User: The target is a bacterial benzoate–CoA ligase, possibly just one domain: MTGDRAVRDADNYYWFQGRNDDIIISSGYTIGPFEVEDALTHHQAVKEVAVVASPDEIRGTVVKAFIVLKDGFTASNELVRELQTFTKDRTAPYKYPRRIEFVATLPKTDSGKIRRVELRNQEFERKNK

The starting design is a nanobody, numbered sequentially along its chain: QVQLQESGGGLVQPGGSLRLSCAASGSSFSPDIFGWYRQPPGKQREWVATIPRKKGEEYADSVKGRFAISRDNAKNTVYLQMNDLKPEDTAVYYCNAEDYFDDSWGQGTQVTVSS

Predicted structure:
Amino acid sequence: MTGDRAVRDADNYYWFQGRNDDIIISSGYTIGPFEVEDALTHHQAVKEVAVVASPDEIRGTVVKAFIVLKDGFTASNELVRELQTFTKDRTAPYKYPRRIEFVATLPKTDSGKIRRVELRNQEFERKNK
Amino acid sequence: QVQLQESGGGLVQPGGSLRLSCAASGSSFSPDIFGWYRQPPGKQREWVATIPRKKGEEYADSVKGRFAISRDNAKNTVYLQMNDLKPEDTAVYYCNAEDYFDDSWGQGTQVTVSS
């Protein structure tokens, strides 16, 4: 069973961009950012999302989502809670983005891939200040 | 606002056992998640164990097989049974409770494992 699951997990992990650097460990749980991103993209307000680890003094890191909203939606604390609730209900109590930042755009490579490493590095620089 | 109070810490010899308790008060409900964390002398706080309300508990590798987390939802209390204690388990142990988005911490209880 374990060997079969590892092979299937490896095949499934082919979907995760930058998986070695992007894995989030929060309170001992290993959280793949793609799983959280996938849940968030099902919300009607979400145009684009990138999920990264954000430094946290107590938990080590926490899940943070950078979200580009679709036209017609406005950033608000109420929308943050709605997105968090939506994600928590679709995944698990420990996987929801404890932090959400709305952004106008996400950094991308020339091929159009989101530069999650850049976002994570920026996040670690901010929190170290 | 939930208030948490740990108890059951103390001095114990290597190989001994302690049972920590943490009662949640100030609100009526069972938290979604209880957790235990510890801060060894001169080190950062580290995760020990977590127990969700409905689904399985998880343990840090360093305590797996020796510690058991449990909860009594009727009493809004979480427990940590610590067996086969080692000097490296010496730390202040903190209780954590998360009810939906409310994240509460206790003030901690000292556990010292020393011959």
């Amino acid at each position: 069973m374990t060997g079969d699951r590892a092979v299937r997990d490896a095949d499934n992990y082919y979907w995760f961009q930058g998986r070695n650097d992007d894995i989030i460990i929060s309170s001992g749980y290993t959280i793949g950012p793609f799983e959280v991103e996938d849940a968030l993209t099902h919300h009607q307000a979400v145009k684009e999302v990138a999920v990264v680890a954000s430094p946290d003094e107590i938990r080590g890191t926490v899940v943070k989502a950078f979200i580009v909203l679709k036209d017609g939606f406005t950033a608000s604390n109420e929308l943050v809670r709605e997105l968090q609730t939506f994600t928590k209900d679709r995944t698990a109590p420990y996987k929801y983005p404890r932090r959400i930042e709305f952004v106008a755009t996400l950094p991308k490579t020339d091929s159009g891939k989101i530069r999650r490493v850049e976002l994570r590095n920026q996040e670690f620089e901010r929190k170290n200040k | 606002q939930v208030q948490l109070q740990e108890s059951g810490g103390g001095l114990v010899q290597p190989g001994g056992s302690l049972r920590l308790s943490c009662a949640a008060s100030g609100s009526s409900f069972s938290p979604d998640i209880f957790g235990w964390y510890r801060q060894p002398p001169g080190k950062q706080r580290e995760w020990v164990a977590t127990i969700p309300r409905k689904k399985g508990e998880e343990y840090a590798d360093s305590v797996k097989g020796r510690f058991a987390i449990s909860r009594d939802n009727a009493k809004n209390t979480v427990y940590l049974q610590m067996n086969d204690l080692k000097p490296e388990d010496t730390a202040v142990y903190y209780c954590n409770a998360e009810d939906y988005f409310d994240d509460s911490w206790g003030q901690g209880t000292q556990v010292t494992v020393s011959s």

How does it sit?

Advisor: All structures and binding effects here are computed, not measured. The binder's CDR3 lays Y100 and F101 against the target's R81–K88 helix, while its acidic D32, E98 and D103 pair with target lysine and arginine side chains. CDR2 and framework residues cover the target's S27–Y29 stretch.

User: Binder Y100 packs on target T85, its backbone hydrogen-bonding to K88. What does Y100I do to affinity?

Advisor: It raises predicted affinity and becomes the running best. I100 touches target Q84, T85, K88 and Y96, though binder F101 loses Q84 and Y96. A compact, branched hydrocarbon probably nestles better here.

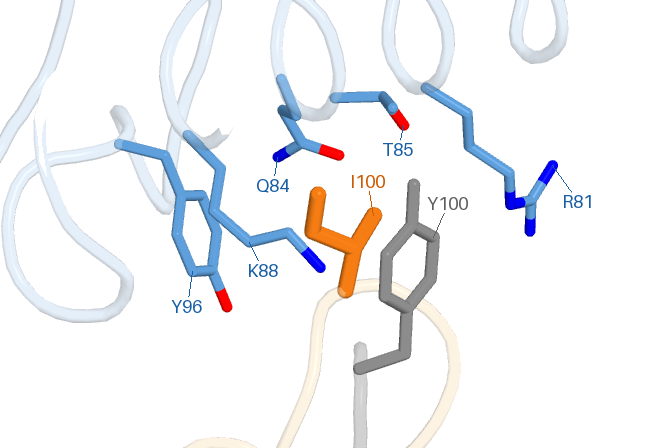
Y100I, old side chain gray and new orange, with target Q84, T85, K88 and Y96 in blue. The close-ups each come from a single predicted structure, whose polar contacts are dashed; the description keeps to bonds found in a majority of the models.

User: Binder I100 holds that patch, and D103 pairs with target R59 and R98. After I100P/D103E, does binding go down?

Advisor: Yes, predicted binding drops sharply. No reliable pose emerges, so contacts cannot explain the loss or assign blame.

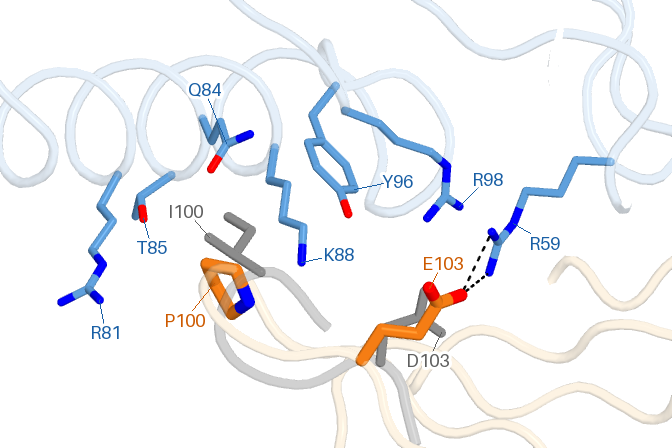
I100P/D103E with target R59, K88, Y96 and R98.

User: Beside I100, binder F101 rests on target R81. Does I100E/F101W reduce affinity?

Advisor: Yes, the predicted reduction is large, and the binder's placement is uncertain. Charge in a packing position or tryptophan's bulk could be responsible.

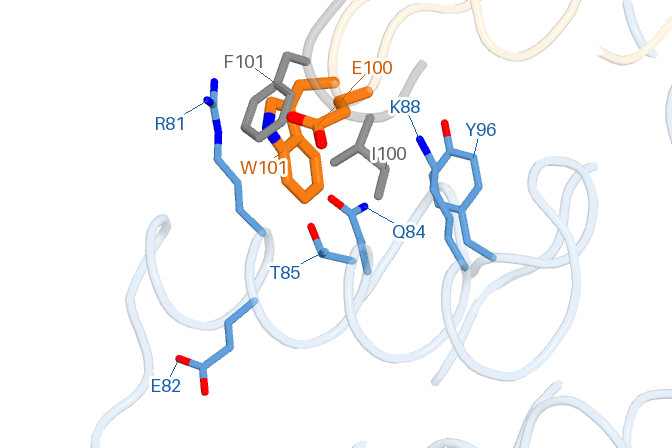
I100E/F101W with target R81, Q84 and K88.

User: Binder K55 has no lasting target contact, and F101 touches R81. Should K55G/F101P go into affinity maturation?

Advisor: Yes, it seems to boost modelled binding and is the new running best. G55 stays clear of the target, P101 keeps R81, and I100 loses T85 and K88. Proline may stiffen CDR3, or removing lysine may suit this basic surface; their effects are not separated.

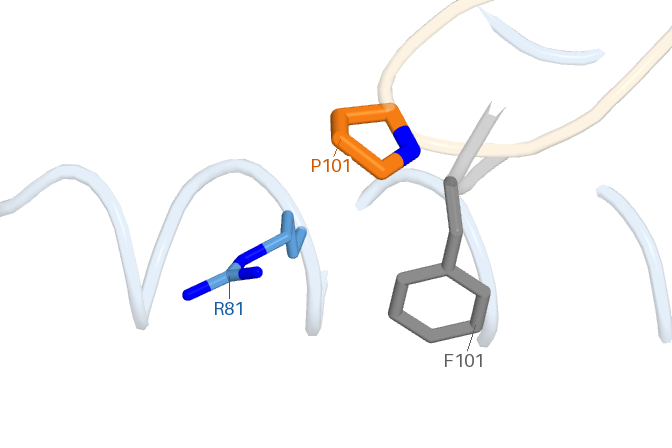
F101P with target R81.

User: Binder D103 still bridges target R59 and R98. What does D103S do?

Advisor: It greatly lowers predicted affinity. Serine makes no stable contact, and the binder also loses its D32 bridge to target K88 and some hold on Y29. The negative charge probably anchors the pose.

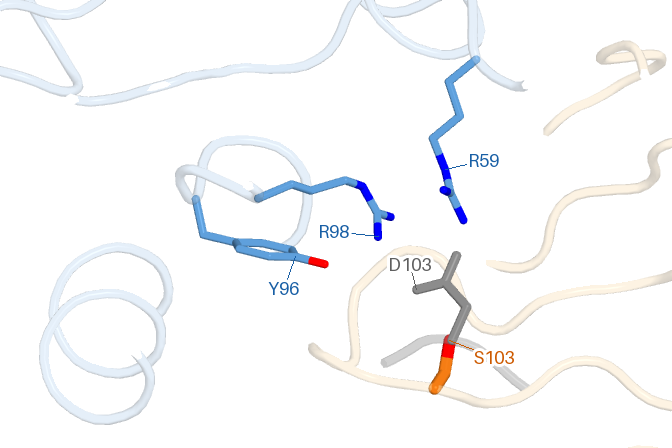
D103S with target R59, Y96 and R98.

User: Binder I100 now packs on target R81, Q84 and Y96, while D103 holds the arginine pair. Does binding fall with I100Q/D103W?

Advisor: Yes, steeply, by prediction. Q100 only grazes target K88, W103 finds no lasting partner, and P101 leaves R81. Lost packing and lost charge may both matter.

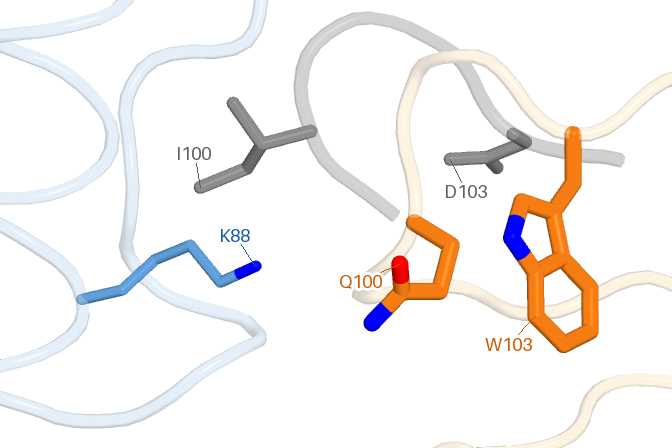
I100Q/D103W with target K88, the old binder laid onto the new pose.

User: Binder E98 bridges target R98, and I100 lies against the helix and Y96. Does E98D/I100Y reduce affinity?

Advisor: Yes, predicted affinity declines. Yet D98 bridges target R59 and R98 and hydrogen-bonds to Y96, while Y100 hydrogen-bonds to Q84, keeps Y96 and loses R81. Extra polar contacts need not mean a better fit.

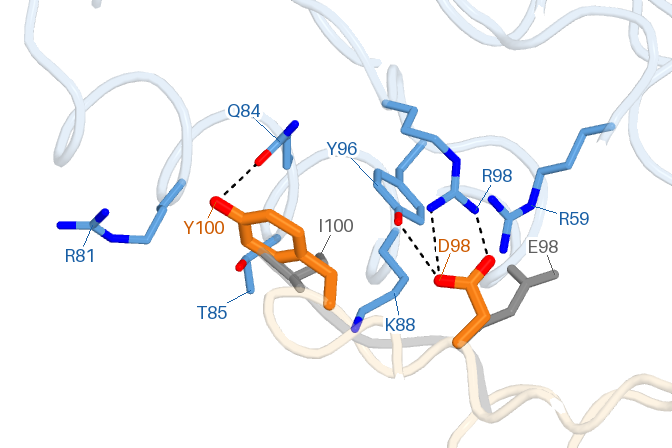
E98D/I100Y with target R59, Q84, Y96 and R98.

User: Binder G56's backbone hydrogen-bonds to target Y29, and I100 touches R81, Q84 and Y96. Is G56L/I100Y worth carrying forward?

Advisor: No, it seems to undermine modelled binding badly. L56 keeps the hydrogen bond, but binder P52 leaves target Y29, and Y100 loses Y96. Replacing flexible glycine may strain CDR2, adding to any cost of tyrosine.

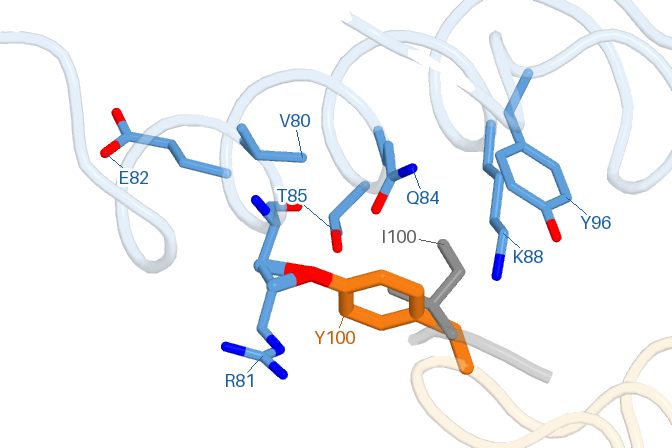
I100Y with target R81, Q84 and Y96.

User: Binder I51 only brushes target Y29. What does I51V do?

Advisor: Nothing meaningful; predicted affinity holds steady, so the running best stays. Valine brushes Y29 too, and although I100 regains target K88, the missing carbon apparently matters little.

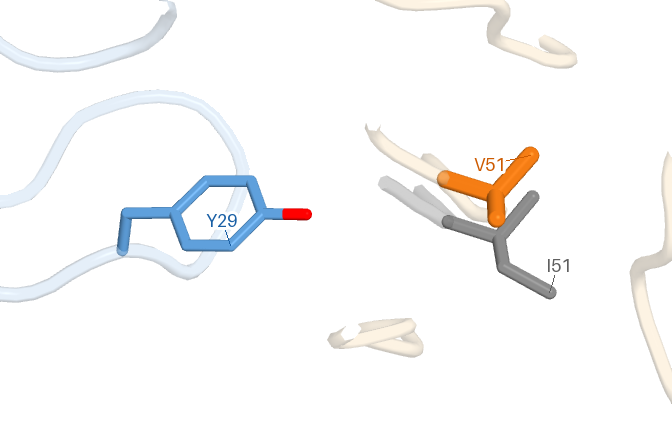
I51V with target Y29.

User: With binder I51 skimming target Y29 and E98 bridging R98, does I51V/E98D weaken binding?

Advisor: No, predicted binding stays level, and neither substitution is kept. D98 again reaches target R59, R98 and Y96. Either acid seems adequate, which points to tyrosine as the likelier liability in E98D/I100Y.

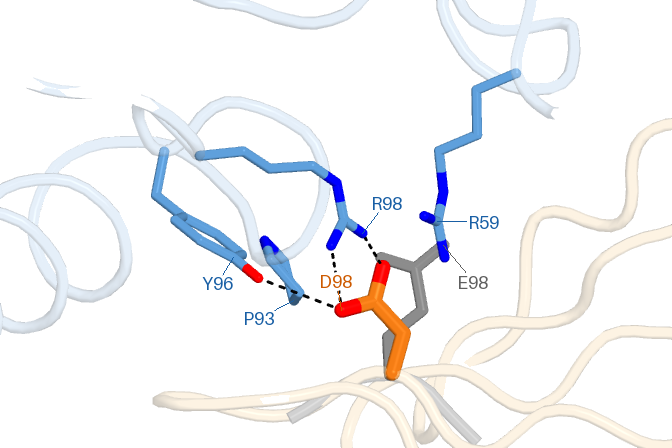
E98D with target R59, Y96 and R98.

User: Binder T50 hydrogen-bonds to target S27's backbone and packs on Y29; I100 sits against the helix. Does T50L/I100P reduce affinity?

Advisor: Yes, heavily, in the predictions. L50 touches target S27 and Y29 without the hydrogen bond, and P100 shifts toward K88 and P93. Binder P52, G56 and E58 all lose Y29, perhaps crowded off by leucine, though proline may contribute.

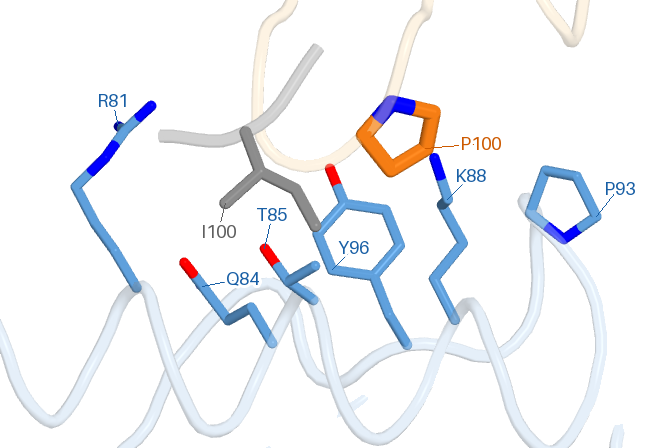
I100P with target K88, P93 and Y96.

User: Binder I51 grazes target Y29, and D103 pairs with R59 and R98. Should I51V/D103P go into maturation?

Advisor: No, computed binding is far weaker. P103 scarcely reaches target R59 and forms neither salt bridge. Since I51V alone is neutral, losing the acid or constraining the backbone is the likely cause.

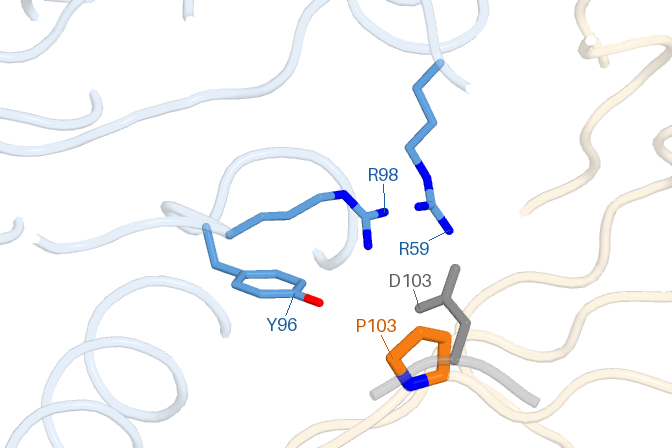
D103P with target R59, Y96 and R98.

User: Binder I100 packs on target R81, Q84 and Y96. What does I100E alone do?

Advisor: It lowers predicted affinity markedly. Glutamate gains a salt bridge to target K88 and a backbone hydrogen bond to R81, but gives up Q84 and Y96. Charge pairing apparently cannot replace nonpolar packing here.

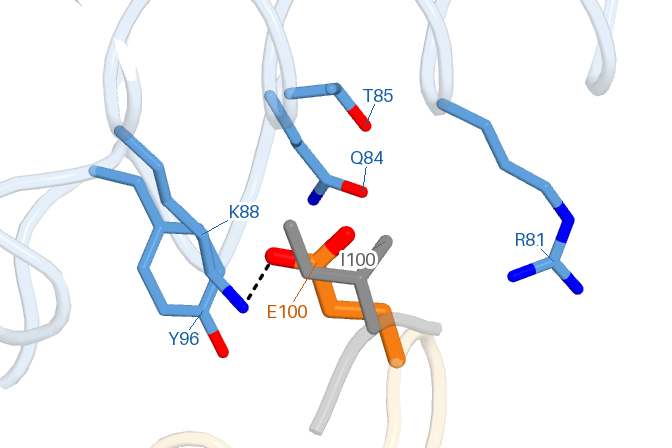
I100E with target R81, Q84, K88 and Y96.

User: Binder N96 lightly touches target R59, and E98 bridges target R98. After N96W/E98W, does binding go down?

Advisor: Yes, it is predicted to fall far, with no trustworthy pose to inspect. Two bulky rings and a lost acid plausibly suit this arginine-rich patch poorly.

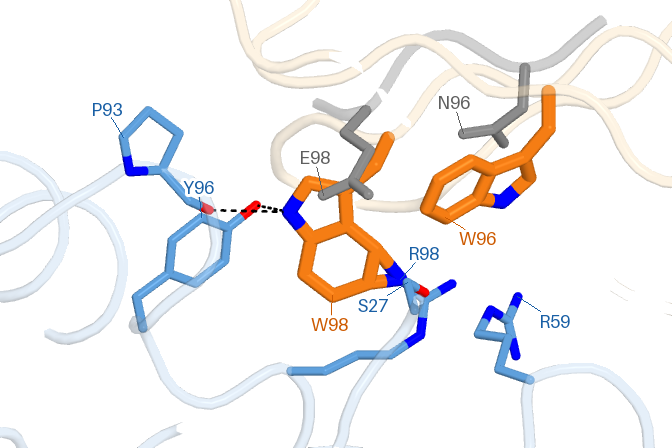
N96W/E98W with target R59, Y96 and R98.

User: Binder D32 packs on target K88 and P93 and forms a salt bridge with K88. Does D32L reduce affinity?

Advisor: Yes, the expected loss is large, and the binder has no well-defined placement. Leucine is similar in shape but uncharged, suggesting that the salt bridge matters.

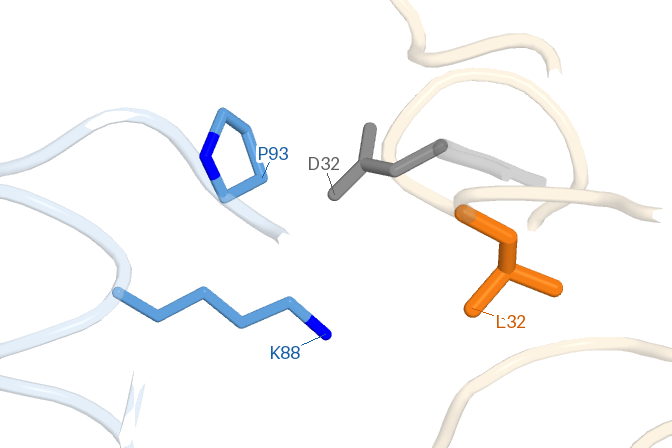
D32L with target K88 and P93.

User: Binder T50 contacts target S27 and Y29, and D103 bridges R59 and R98. Should T50S/D103E go into maturation?

Advisor: Yes, it appears to strengthen predicted binding and becomes the running best. S50 keeps target Y29 but loses the S27 hydrogen bond, and E103 bridges only R59. Binder E98 gains a hydrogen bond to target Y96, while I100 trades Q84 for K88 and P93. The interface may settle more comfortably, but neither substitution can claim the gain alone. Tolerance of E103 here casts suspicion on proline in I100P/D103E.

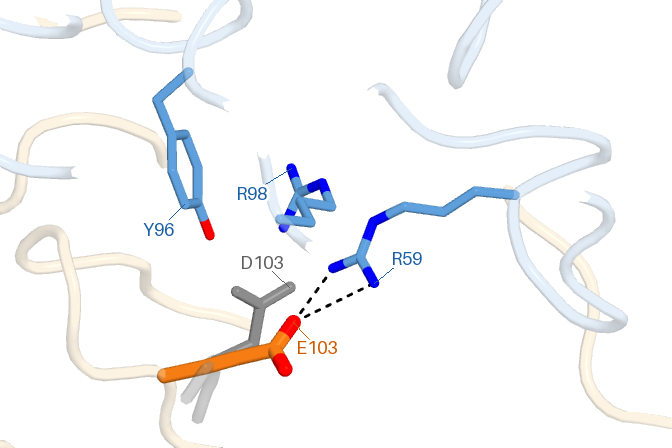
D103E with target R59, Y96 and R98.

User: Which design is best overall?

Advisor: The variant carrying T50S/K55G/Y100I/F101P/D103E, predicted to bind far better than the start, with a confidently modelled interface: QVQLQESGGGLVQPGGSLRLSCAASGSSFSPDIFGWYRQPPGKQREWVASIPRKGGEEYADSVKGRFAISRDNAKNTVYLQMNDLKPEDTAVYYCNAEDIPDESWGQGTQVTVSS

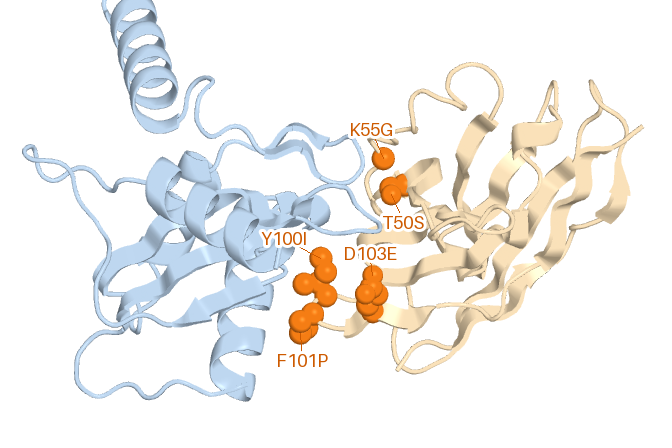
The final complex, target pale blue and binder pale orange, with side chains that differ from the start as orange spheres.

User: What does this target want from a binder?

Advisor: The predictions favor acids facing its basic residues: binder D32 against target K88, glutamate or aspartate at 98 against R59 and R98, and an acid at 103 against R59. Binder D102 also pairs with target R81 in the best design, though it is never varied.

Between these charges, they favor compact nonpolar packing: isoleucine at 100 against target K88, P93 and Y96, with proline at 101 fitting against R81 and Q84. Around target Y29, they lean toward a small residue at binder 50 and glycine at 56, on evidence from paired substitutions only; 51 accepts isoleucine or valine.

They disfavor removing the acids at 32 and 103 or putting glutamate or tyrosine at 100. Proline or glutamine at 100 and tryptophans in CDR3 also fare poorly, though each appears only alongside another substitution.